# Editing a minibinder against the glycosyltransferase AglI

Our target was the glycosyltransferase AglI, from Euryarchaeota.

Target sequence: MDECEGITHWILLPVAKDIVPCDLHNEMRTPGVIGVGGNTRPLISIVIPNYNGKHFLEGCLSSISAQTYRGFETILVDNASRDGSVSFVKERFPWVLVIENPVNLGFAGGTNSGIRQAKGQYILTLNNDTRLEPDFLEEVKTAIESEATVGVVAPKMLLMDGRINSTGMCISRSGAAWNRGMFEDDQGQYDAPGEVIGACAGAALYRRELFDDIGLFDEDFFLYHEDVDLSFRAFLAGWNCLYWPKAVVWHENSGTLDYGSDLCIYYVNRNILWFVVKSFPSWLLLSSLPWIIGRNIASVGFYALNGHLKVIVKSKIDALRGLPAAAGKRSSVKVCVSSDKITGYVRTWWQKESMRRNGDVR

Starting binder sequence: MDDDDEFKIFIKNLKIVIKMAKNGADVESIEEFFKENDIDEVNRFNYLLVLYLLSPGNKKFQKKLLKKMKKYAKKIKDDADYIGFF

Modelled complex:
């Protein structure tokens, strides 16, 4: 994520200490401490990885302070920022627990650092460039409590211009994944809740028991596709991911998506191979080889023609070098759902969501 | 999540495009097929790539294919549509 973006209009909100005077979470000024001393354990732990994202933090943390539901703690995991993020948060948001990692551990390692310290029954992973609607925590709490098998809640994520950012995750036989509905104008077409295969971890609520059952994010991924892998492992283990459109979050990505960067190209294209080799059940992996091989050939051609030959080749070489380690993780992946359910949720190929919804204008 | 149509549609159109090329259709005729059938840029790129790989003996055709593939690759990147698939 590029830090140099043109900041959209941020409303500078006061620290919410005078909004909920009885709430220990909002009244505490001591970093990293909430519920200590036996008062309460928070129900929700919000985990925010941060790397040089100081300019996003006021909007994000202010929207958390303004939540109607108060049973939460907030953990910022700083991945060795050099932009003054840590001092800013300690001064302006003293109720936030700050964890300082000595090096950048990526999204996966950074988020796991926060999860390990979290005391909540539910874990909200949240990007630092988001703003929550005031009832967001109340709504995701309602969603995850609706059934014990709900392990993941995917909120309605909007771009700041009002277009859809994500209404859940799509995962395909090639291992490629994308956000359902991304870039569509929001016309109410995603207003019904429903089961999806996974959630974008930029805003997703997880049941703690899910992590106990299947483990945390895979830190070898470092950045990108780690949430695809986690979501798929949860799905295979029988956890439901519930899309809940009443939980609304706004995503500020600098006004542009930098998914064409060498960094993104490298990690996405490396990690997609590790994902399928690690997490696809054997029958799915073997039957999907034509899709996997075809997509990998196509991605090399695509990025070569876009002037990214060096990075895509390096990515694929590193992917191949890491396949033994990815294969070694297969025994840790539980499969508790039928092959029919897997084929029902795994996409066979790319299609724009609008075309799929309209009955395929083939 | 109904997934049984996307790949069948992709293969159906791929067979048509391969047949057109075998029958001597030029790249412009294939592009008109894409327009008439509302083929998205990701799939257009993939169809042209298959034709490129299947036509090693026709350098003039391959050169035109690469020109169009480069155009689609740039458009996909500029519109951020490739996020997730590539």
């Amino acid at each position: 994520m590029d830090e140099c973006e043109g900041i959209t209009h941020w409303i500078l909100l006061p620290v919410a200490k005078d909004i909920v005077p009885c709430d220990l979470h909002n009244e505490m000024r001591t970093p990293g401490v909430i519920g200590v001393g036996g008062n309460t354990r928070p129900l929700i732990s919000i985990v925010i990885p941060n790397y040089n994202g100081k300019h996003f933090l006021e909007g994000c943390l202010s929207s958390i302070s303004a939540q109607t539901y108060r049973g939460f703690e907030t953990i910022l995991v700083d991945n060795a920022s050099r932009d003054g993020s840590v001092s800013f948060v300690k001064e302006r948001f003293p109720w936030v627990l700050v964890i300082e990692n000595p090096v950048n551990l990526g999204f996966a390692g950074g988020t796991n650092s926060g999860i390990r310290q979290a005391k909540g029954q539910y874990i909200l992973t949240l990007n630092n460039d988001t703003r929550l609607e005031p009832d967001f925590l109340e709504e995701v709490k309602t969603a995850i409590e609706s059934e014990a098998t709900v392990g993941v809640v995917a909120p309605k994520m909007l771009l700041m211009d009002g277009r859809i950012n994500s209404t859940g995750m799509c995962i395909s036989r090639s291992g490629a994944a994308w956000n359902r509905g991304m870039f569509e104008d929001d016309q109410g077409q995603y207003d019904a809740p429903g089961e999806v295969i996974g959630a974008c971890a930029g805003a997703a609520l997880y049941r703690r028991e899910l992590f106990d059952d299947i483990g945390l994010f895979d830190e070898d991924f470092f950045l990108y596709h780690e949430d695809v892998d986690l979501s798929f492992r949860a799905f295979l283990a029988g956890w439901n991911c519930l899309y809940w459109p009443k939980a609304v979050v706004w995503h500020e990505n600098s006004g542009t998506l930098d998914y064409g960067s060498d960094l993104c190209i490298y990690y996405v294209n490396r990690n997609i191979l590790w994902f399928v080799v690690k997490s696809f059940p054997s029958w799915l992996l073997l039957s999907s080889l034509p899709w996997i091989i075809g997509r990998n050939i196509a991605s090399v051609g695509f990025y070569a023609l876009n002037g990214h030959l060096k990075v895509i080749v390096k990515s694929k070489i590193d992917a191949l070098r890491g396949l033994p380690a990815a294969a070694g993780k297969r025994s840790s992946v539980k499969v508790c759902v039928s092959s029919d359910k897997i084929t029902g949720y795994v996409r066979t190929w790319w299609q724009k969501e609008s075309m799929r919804r309209n009955g395929d204008v083939r | 999540m109904d997934d049984d149509d996307e790949f069948k549609i992709f293969i159906k159109n791929l067979k048509i495009v391969i047949k057109m090329a075998k029958n001597g259709a030029d790249v412009e005729s294939i592009e008109e097929f894409f327009k008439e059938n509302d083929i998205d840029e990701v799939n257009r790129f993939n169809y042209l790539l298959v034709l490129y790989l299947l036509s090693p003996g026709n350098k003039k055709f391959q050169k035109k294919l690469l020109k169009k593939m480069k155009k689609y690759a740039k458009k996909i990147k500029d519109d951020a549509d490739y996020i997730g698939f590539f």

Every structure and outcome that follows was computed rather than measured, so all claims about binding are predictions.

## Step 1: A73W

We began with A73W, which proved far inferior by the score to its parent, the starting design. Ala73, in the binder's fourth helix, had rested against the target's Phe302 while its backbone hydrogen-bonded to Asn306. With tryptophan there, the binder could not be placed reliably. The likely reading is that this close approach left no room for a bulky ring system. The edit was dropped.

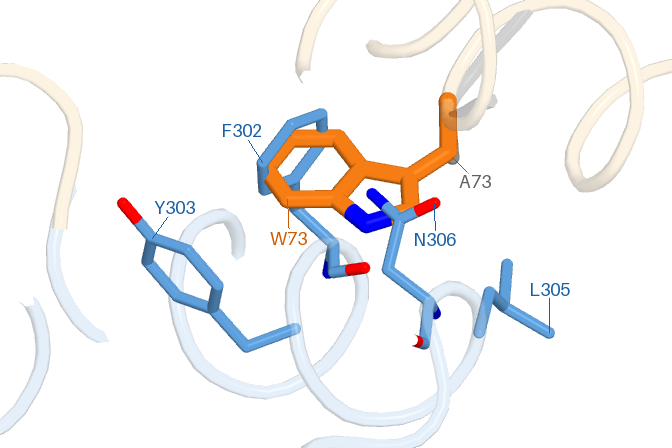
A73W laid onto the parent's pose, with the old side chain gray, the new one orange, and the target's Phe302, Tyr303, Leu305 and Asn306 blue. In every panel, a dashed line is a polar contact in that particular model; the discussion ignores those that don't recur across predictions.

## Step 2: D38E

D38E was inferior by the score, so the parent stayed. The binder's Asp38 sat in a loop and only grazed the target's Met355. Glutamate kept the charge and added a single methylene, yet the predicted complex became uncertain. So faint a contact does not explain the result.

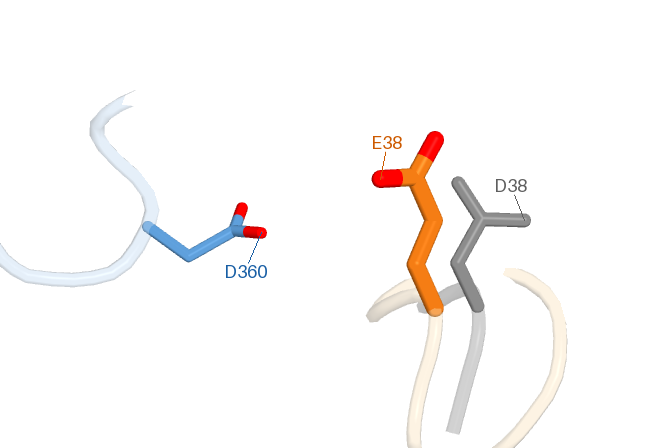
D38E beside the target's Asp360.

## Step 3: M1H+F7M

The pair M1H+F7M came out inferior by the score and was set aside. The binder's Met1 had no consistent partner, but Phe7, in the first helix, had nestled against the target's Trp291, Thr348 and Trp349. The variant gave no dependable arrangement to inspect. A flexible methionine may fit those tryptophans less well than a flat ring, though the two edits were not tested apart.

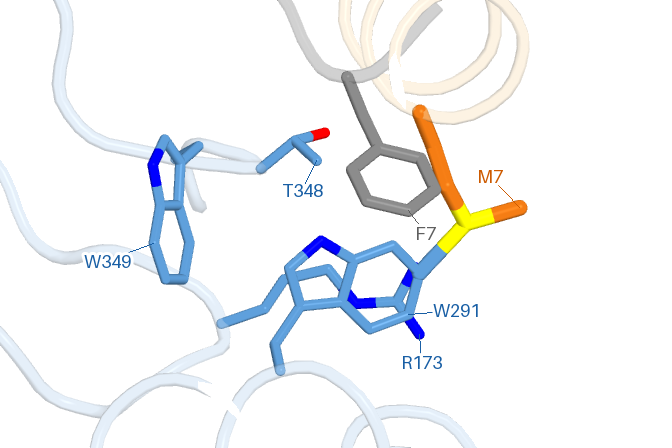
F7M with the target's Arg173, Trp291, Thr348 and Trp349.

## Step 4: N43D

With N43D, the design was superior by the score and became the parent. In the binder's third helix, asparagine and aspartate alike hydrogen-bonded to the target's Trp349. Elsewhere, the binder's Asp3 gained a hydrogen bond to the backbone of Thr348, and its Leu49 reached Ile297. Meanwhile its Glu6 and Phe7 gave up hydrogen bonds to Thr348, and Glu6 left Trp349.

Why might aspartate have helped? A carboxylate is a strong hydrogen-bond acceptor, and its charge may have suited a target loop that also carried Lys352.

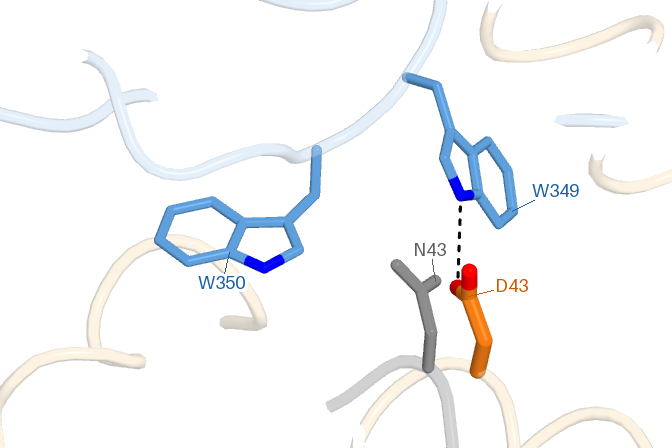
N43D next to the target's Trp349 and Trp350.

## Step 5: L49V+Y82F

By the score, L49V+Y82F was far inferior to the new parent, and neither edit was kept. Leu49, in the binder's third helix, had touched the target's Ile297 and Ala298, while Tyr82, in the binder's tail, had lain against Trp350 and Lys352. Afterwards, no trustworthy placement emerged. Valine shortened one side chain and phenylalanine removed the other's hydroxyl, and either loss could have mattered.

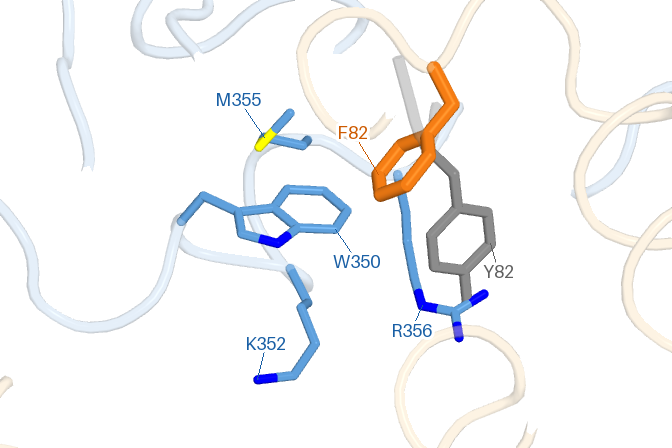
Y82F among the target's Trp350, Lys352, Met355 and Arg356.

## Step 6: I9N+K70M

Next came I9N+K70M, inferior by the score and not carried forward. Binder position 9 made no lasting target contact with either side chain. In the fourth helix, Met70 settled onto the target's Leu305, which Lys70 had only brushed. The binder's Leu66 also met Leu305, and its Asp81 traded packing against Lys352 for Phe183.

So extra hydrophobic contact was not enough. Perhaps asparagine, a poor helix former, unsettled the first helix, but we cannot assign the loss to one edit.

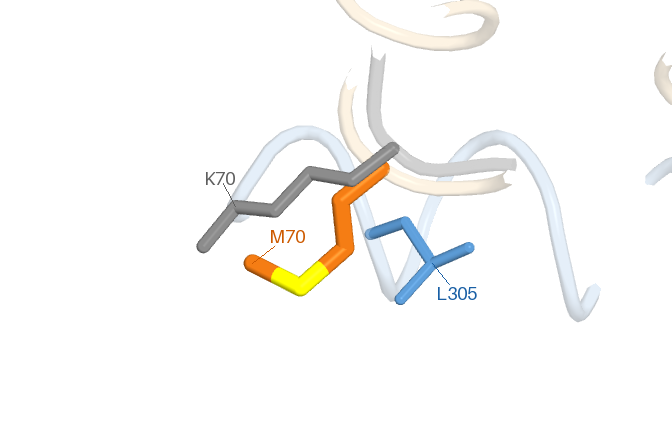
K70M beside the target's Leu305.

## Step 7: Y82E+F85I

Y82E+F85I gave a design far inferior by the score, and the parent stood. In the binder's tail, Tyr82 had leaned on the target's Trp350 and Lys352, and the backbone of Phe85 had hydrogen-bonded to the target's Arg295. With both rings gone, the binder's position was in doubt. Glutamate may have lacked the needed packing surface, or branched isoleucine may have disturbed the tail's backbone. Notice that both variants lacking Tyr82 fared very poorly, although each carried a second edit.

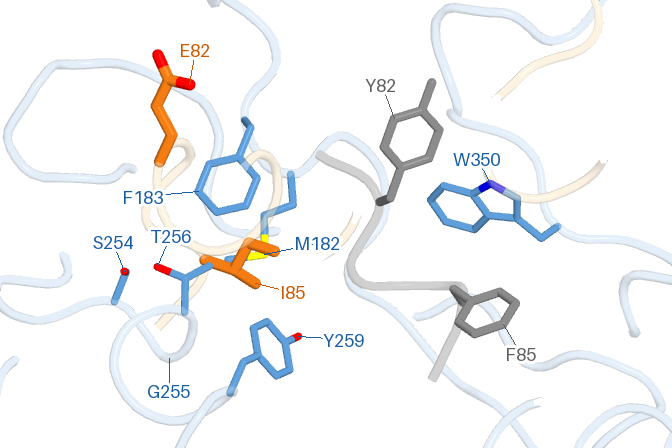
Y82E+F85I laid onto the parent's pose, with target residues including Phe183, Tyr259 and Trp350.

## Step 8: L49I

L49I was about level with the parent by the score and was not adopted at this step. In the binder's third helix, isoleucine kept the contact with the target's Ala298 but lost Ile297, and the binder's Phe86 stopped packing against Tyr303. Apparently this position tolerated a differently branched side chain of the same size, and touching Ile297 was dispensable.

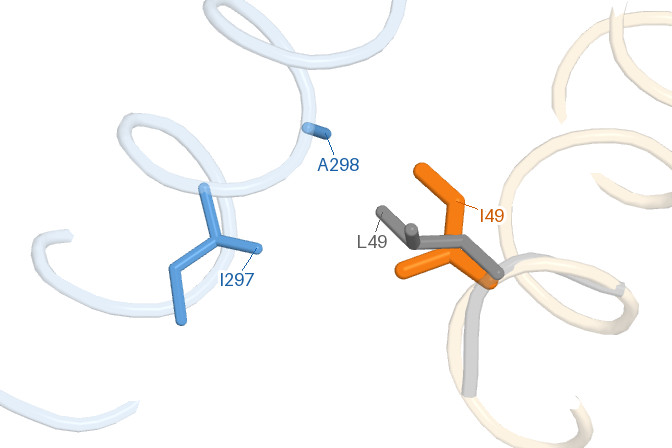
L49I with the target's Ile297 and Ala298.

## Step 9: D2S+A80E

The combination D2S+A80E was superior by the score, and both edits joined N43D in the parent. Ala80, in the binder's tail, had rested on the target's Phe183. Glu80 preserved that contact and added a salt bridge to the target's Arg163. At the binder's other end, Ser2 skimmed Gln351, where Asp2 had lacked a regular partner, and Asp3 lost a backbone hydrogen bond to Thr348.

The salt bridge is the tempting explanation, since glutamate can lay its methylenes on a ring while its tip reaches a positive charge. Still, A80E was never tested alone.

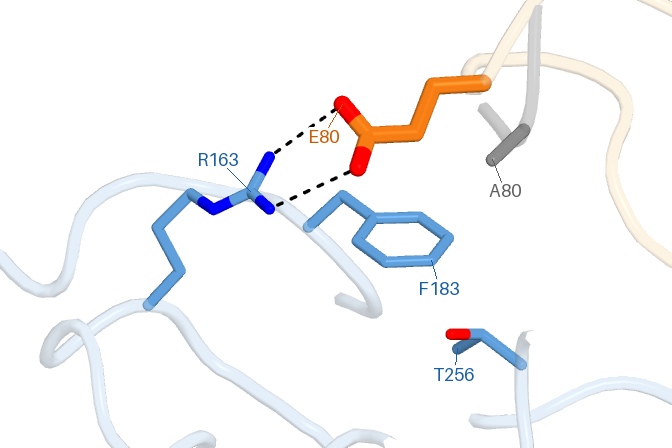
A80E with the target's Arg163, Phe183 and Thr256.

## Step 10: D81K

A charge reversal, D81K, was superior by the score and was carried forward. Asp81, in the binder's tail, had packed against the target's Lys352 and formed a salt bridge with it. Lys81 lay against Met355 instead. The binder's Asp3 also lost contact with Trp349, and its Glu6 with Gln351.

Here, then, a design improved while surrendering a salt bridge. Lysine's long hydrocarbon stem may have suited the methionine, but the contacts offer only a partial explanation.

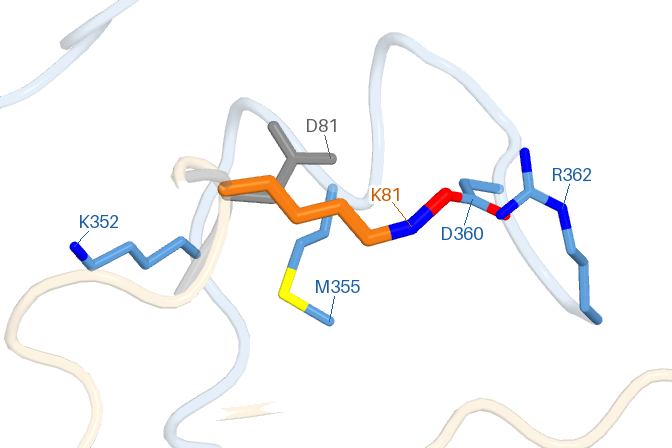
D81K near the target's Lys352, Met355, Asp360 and Arg362.

## Step 11: D4Q+L49I

Superior by the score, D4Q+L49I became the next parent. In the binder's first helix, Asp4 had hydrogen-bonded to the target's Thr348, which Gln4 only brushed, and neighbouring Asp3 shifted its packing from Thr348 to Trp349. The binder's Ile49 again held Ala298 and let go of Ile297.

Because L49I alone had made little difference, we might suspect D4Q, perhaps through a resettling of the helix's first turn. But the parent had changed since step 8, so the credit remained uncertain.

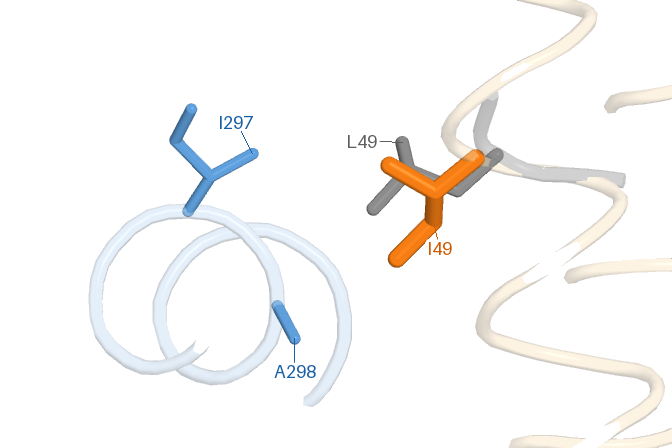
L49I alongside the target's Ile297 and Ala298.

## Step 12: F7A+I83T

F7A+I83T turned out inferior by the score and was discarded. Where the binder's Phe7 had pressed against the target's Trp291, Thr348 and Trp349, Ala7 scarcely reached Trp291, Thr348 and Trp350. The surroundings rearranged: the binder's Asp3 and Phe10 left Trp349, its Phe10 and Asp43 engaged Trp350, and its Val42 lost that tryptophan.

In the tail, Thr83 retained isoleucine's contacts with the target's Phe183 and Tyr259. That points toward the missing ring at position 7, in keeping with step 3, though neither step isolated it.

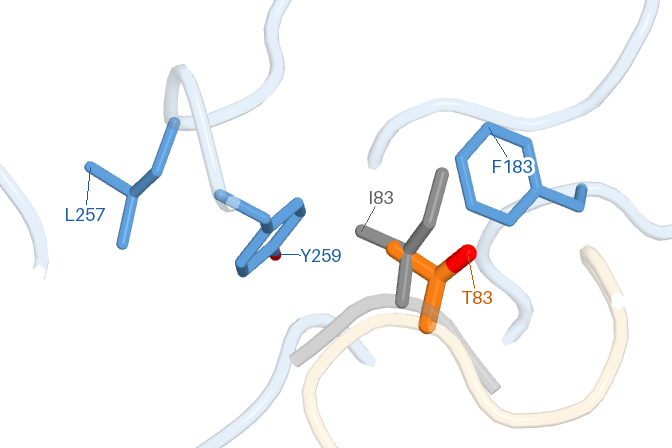
I83T with the target's Phe183, Leu257 and Tyr259.

## Step 13: I83Q

I83Q left the design essentially unchanged by the score, so the parent was retained. Gln83, in the binder's tail, lay against the target's Phe183 and Tyr259 as isoleucine had, while the binder's Glu6 lost its salt bridge to Arg356. These rings seemed to accept a polar neighbour that still offered some packing surface.

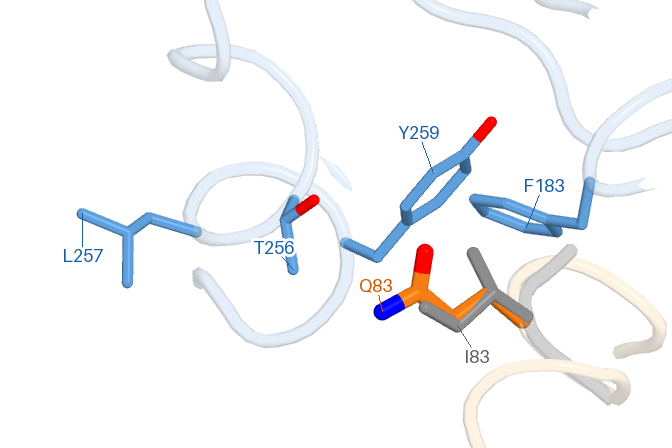
I83Q with the target's Phe183, Thr256, Leu257 and Tyr259.

## The resulting design: D2S+D4Q+N43D+L49I+A80E+D81K

The best design was the one from step 11. It was far superior to the start by the score, and its interface was predicted with confidence.

Final binder sequence: MSDQDEFKIFIKNLKIVIKMAKNGADVESIEEFFKENDIDEVDRFNYLIVLYLLSPGNKKFQKKLLKKMKKYAKKIKDDEKYIGFF

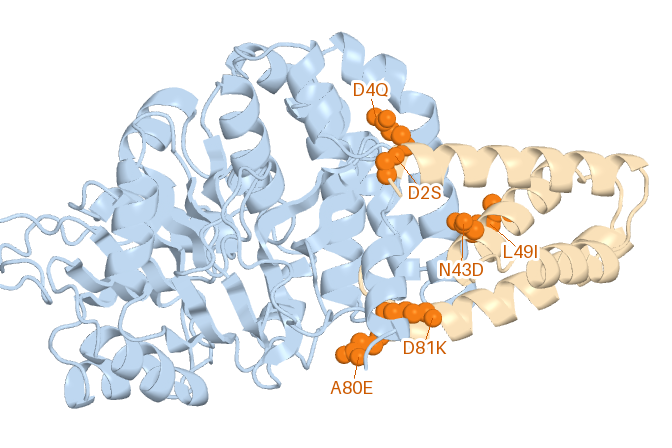
The whole final complex, with the target pale blue, the binder pale orange, and side chains that differ from the start as orange spheres.

## What AglI wanted from a binder

The predictions favored hydrophobic cover for the target's tryptophans: the binder's Phe7 on Trp291 and Trp349, Phe10 on Trp349, and Val42 and Phe85 on Trp350. Along the target helix bearing Ala298, Phe302 and Leu305, they favored the binder's nonpolar Phe45, Met69, Ile76 and Phe86, with leucine or isoleucine at 49 and a small residue at 73. The backbone of the binder's last two residues hydrogen-bonded to Arg295.

Charge depended on position. The favored binder had acids at 43 and 80, paired in the final model with the target's Lys352 and Arg163, but lysine at 81, against Met355. Position 83 tolerated glutamine.

What should we avoid? The predictions argued against great bulk at binder position 73 and, for unclear reasons, glutamate at 38. More tentatively, since the evidence came from paired edits, they favored leaving Phe7, Tyr82 and Phe85 in place.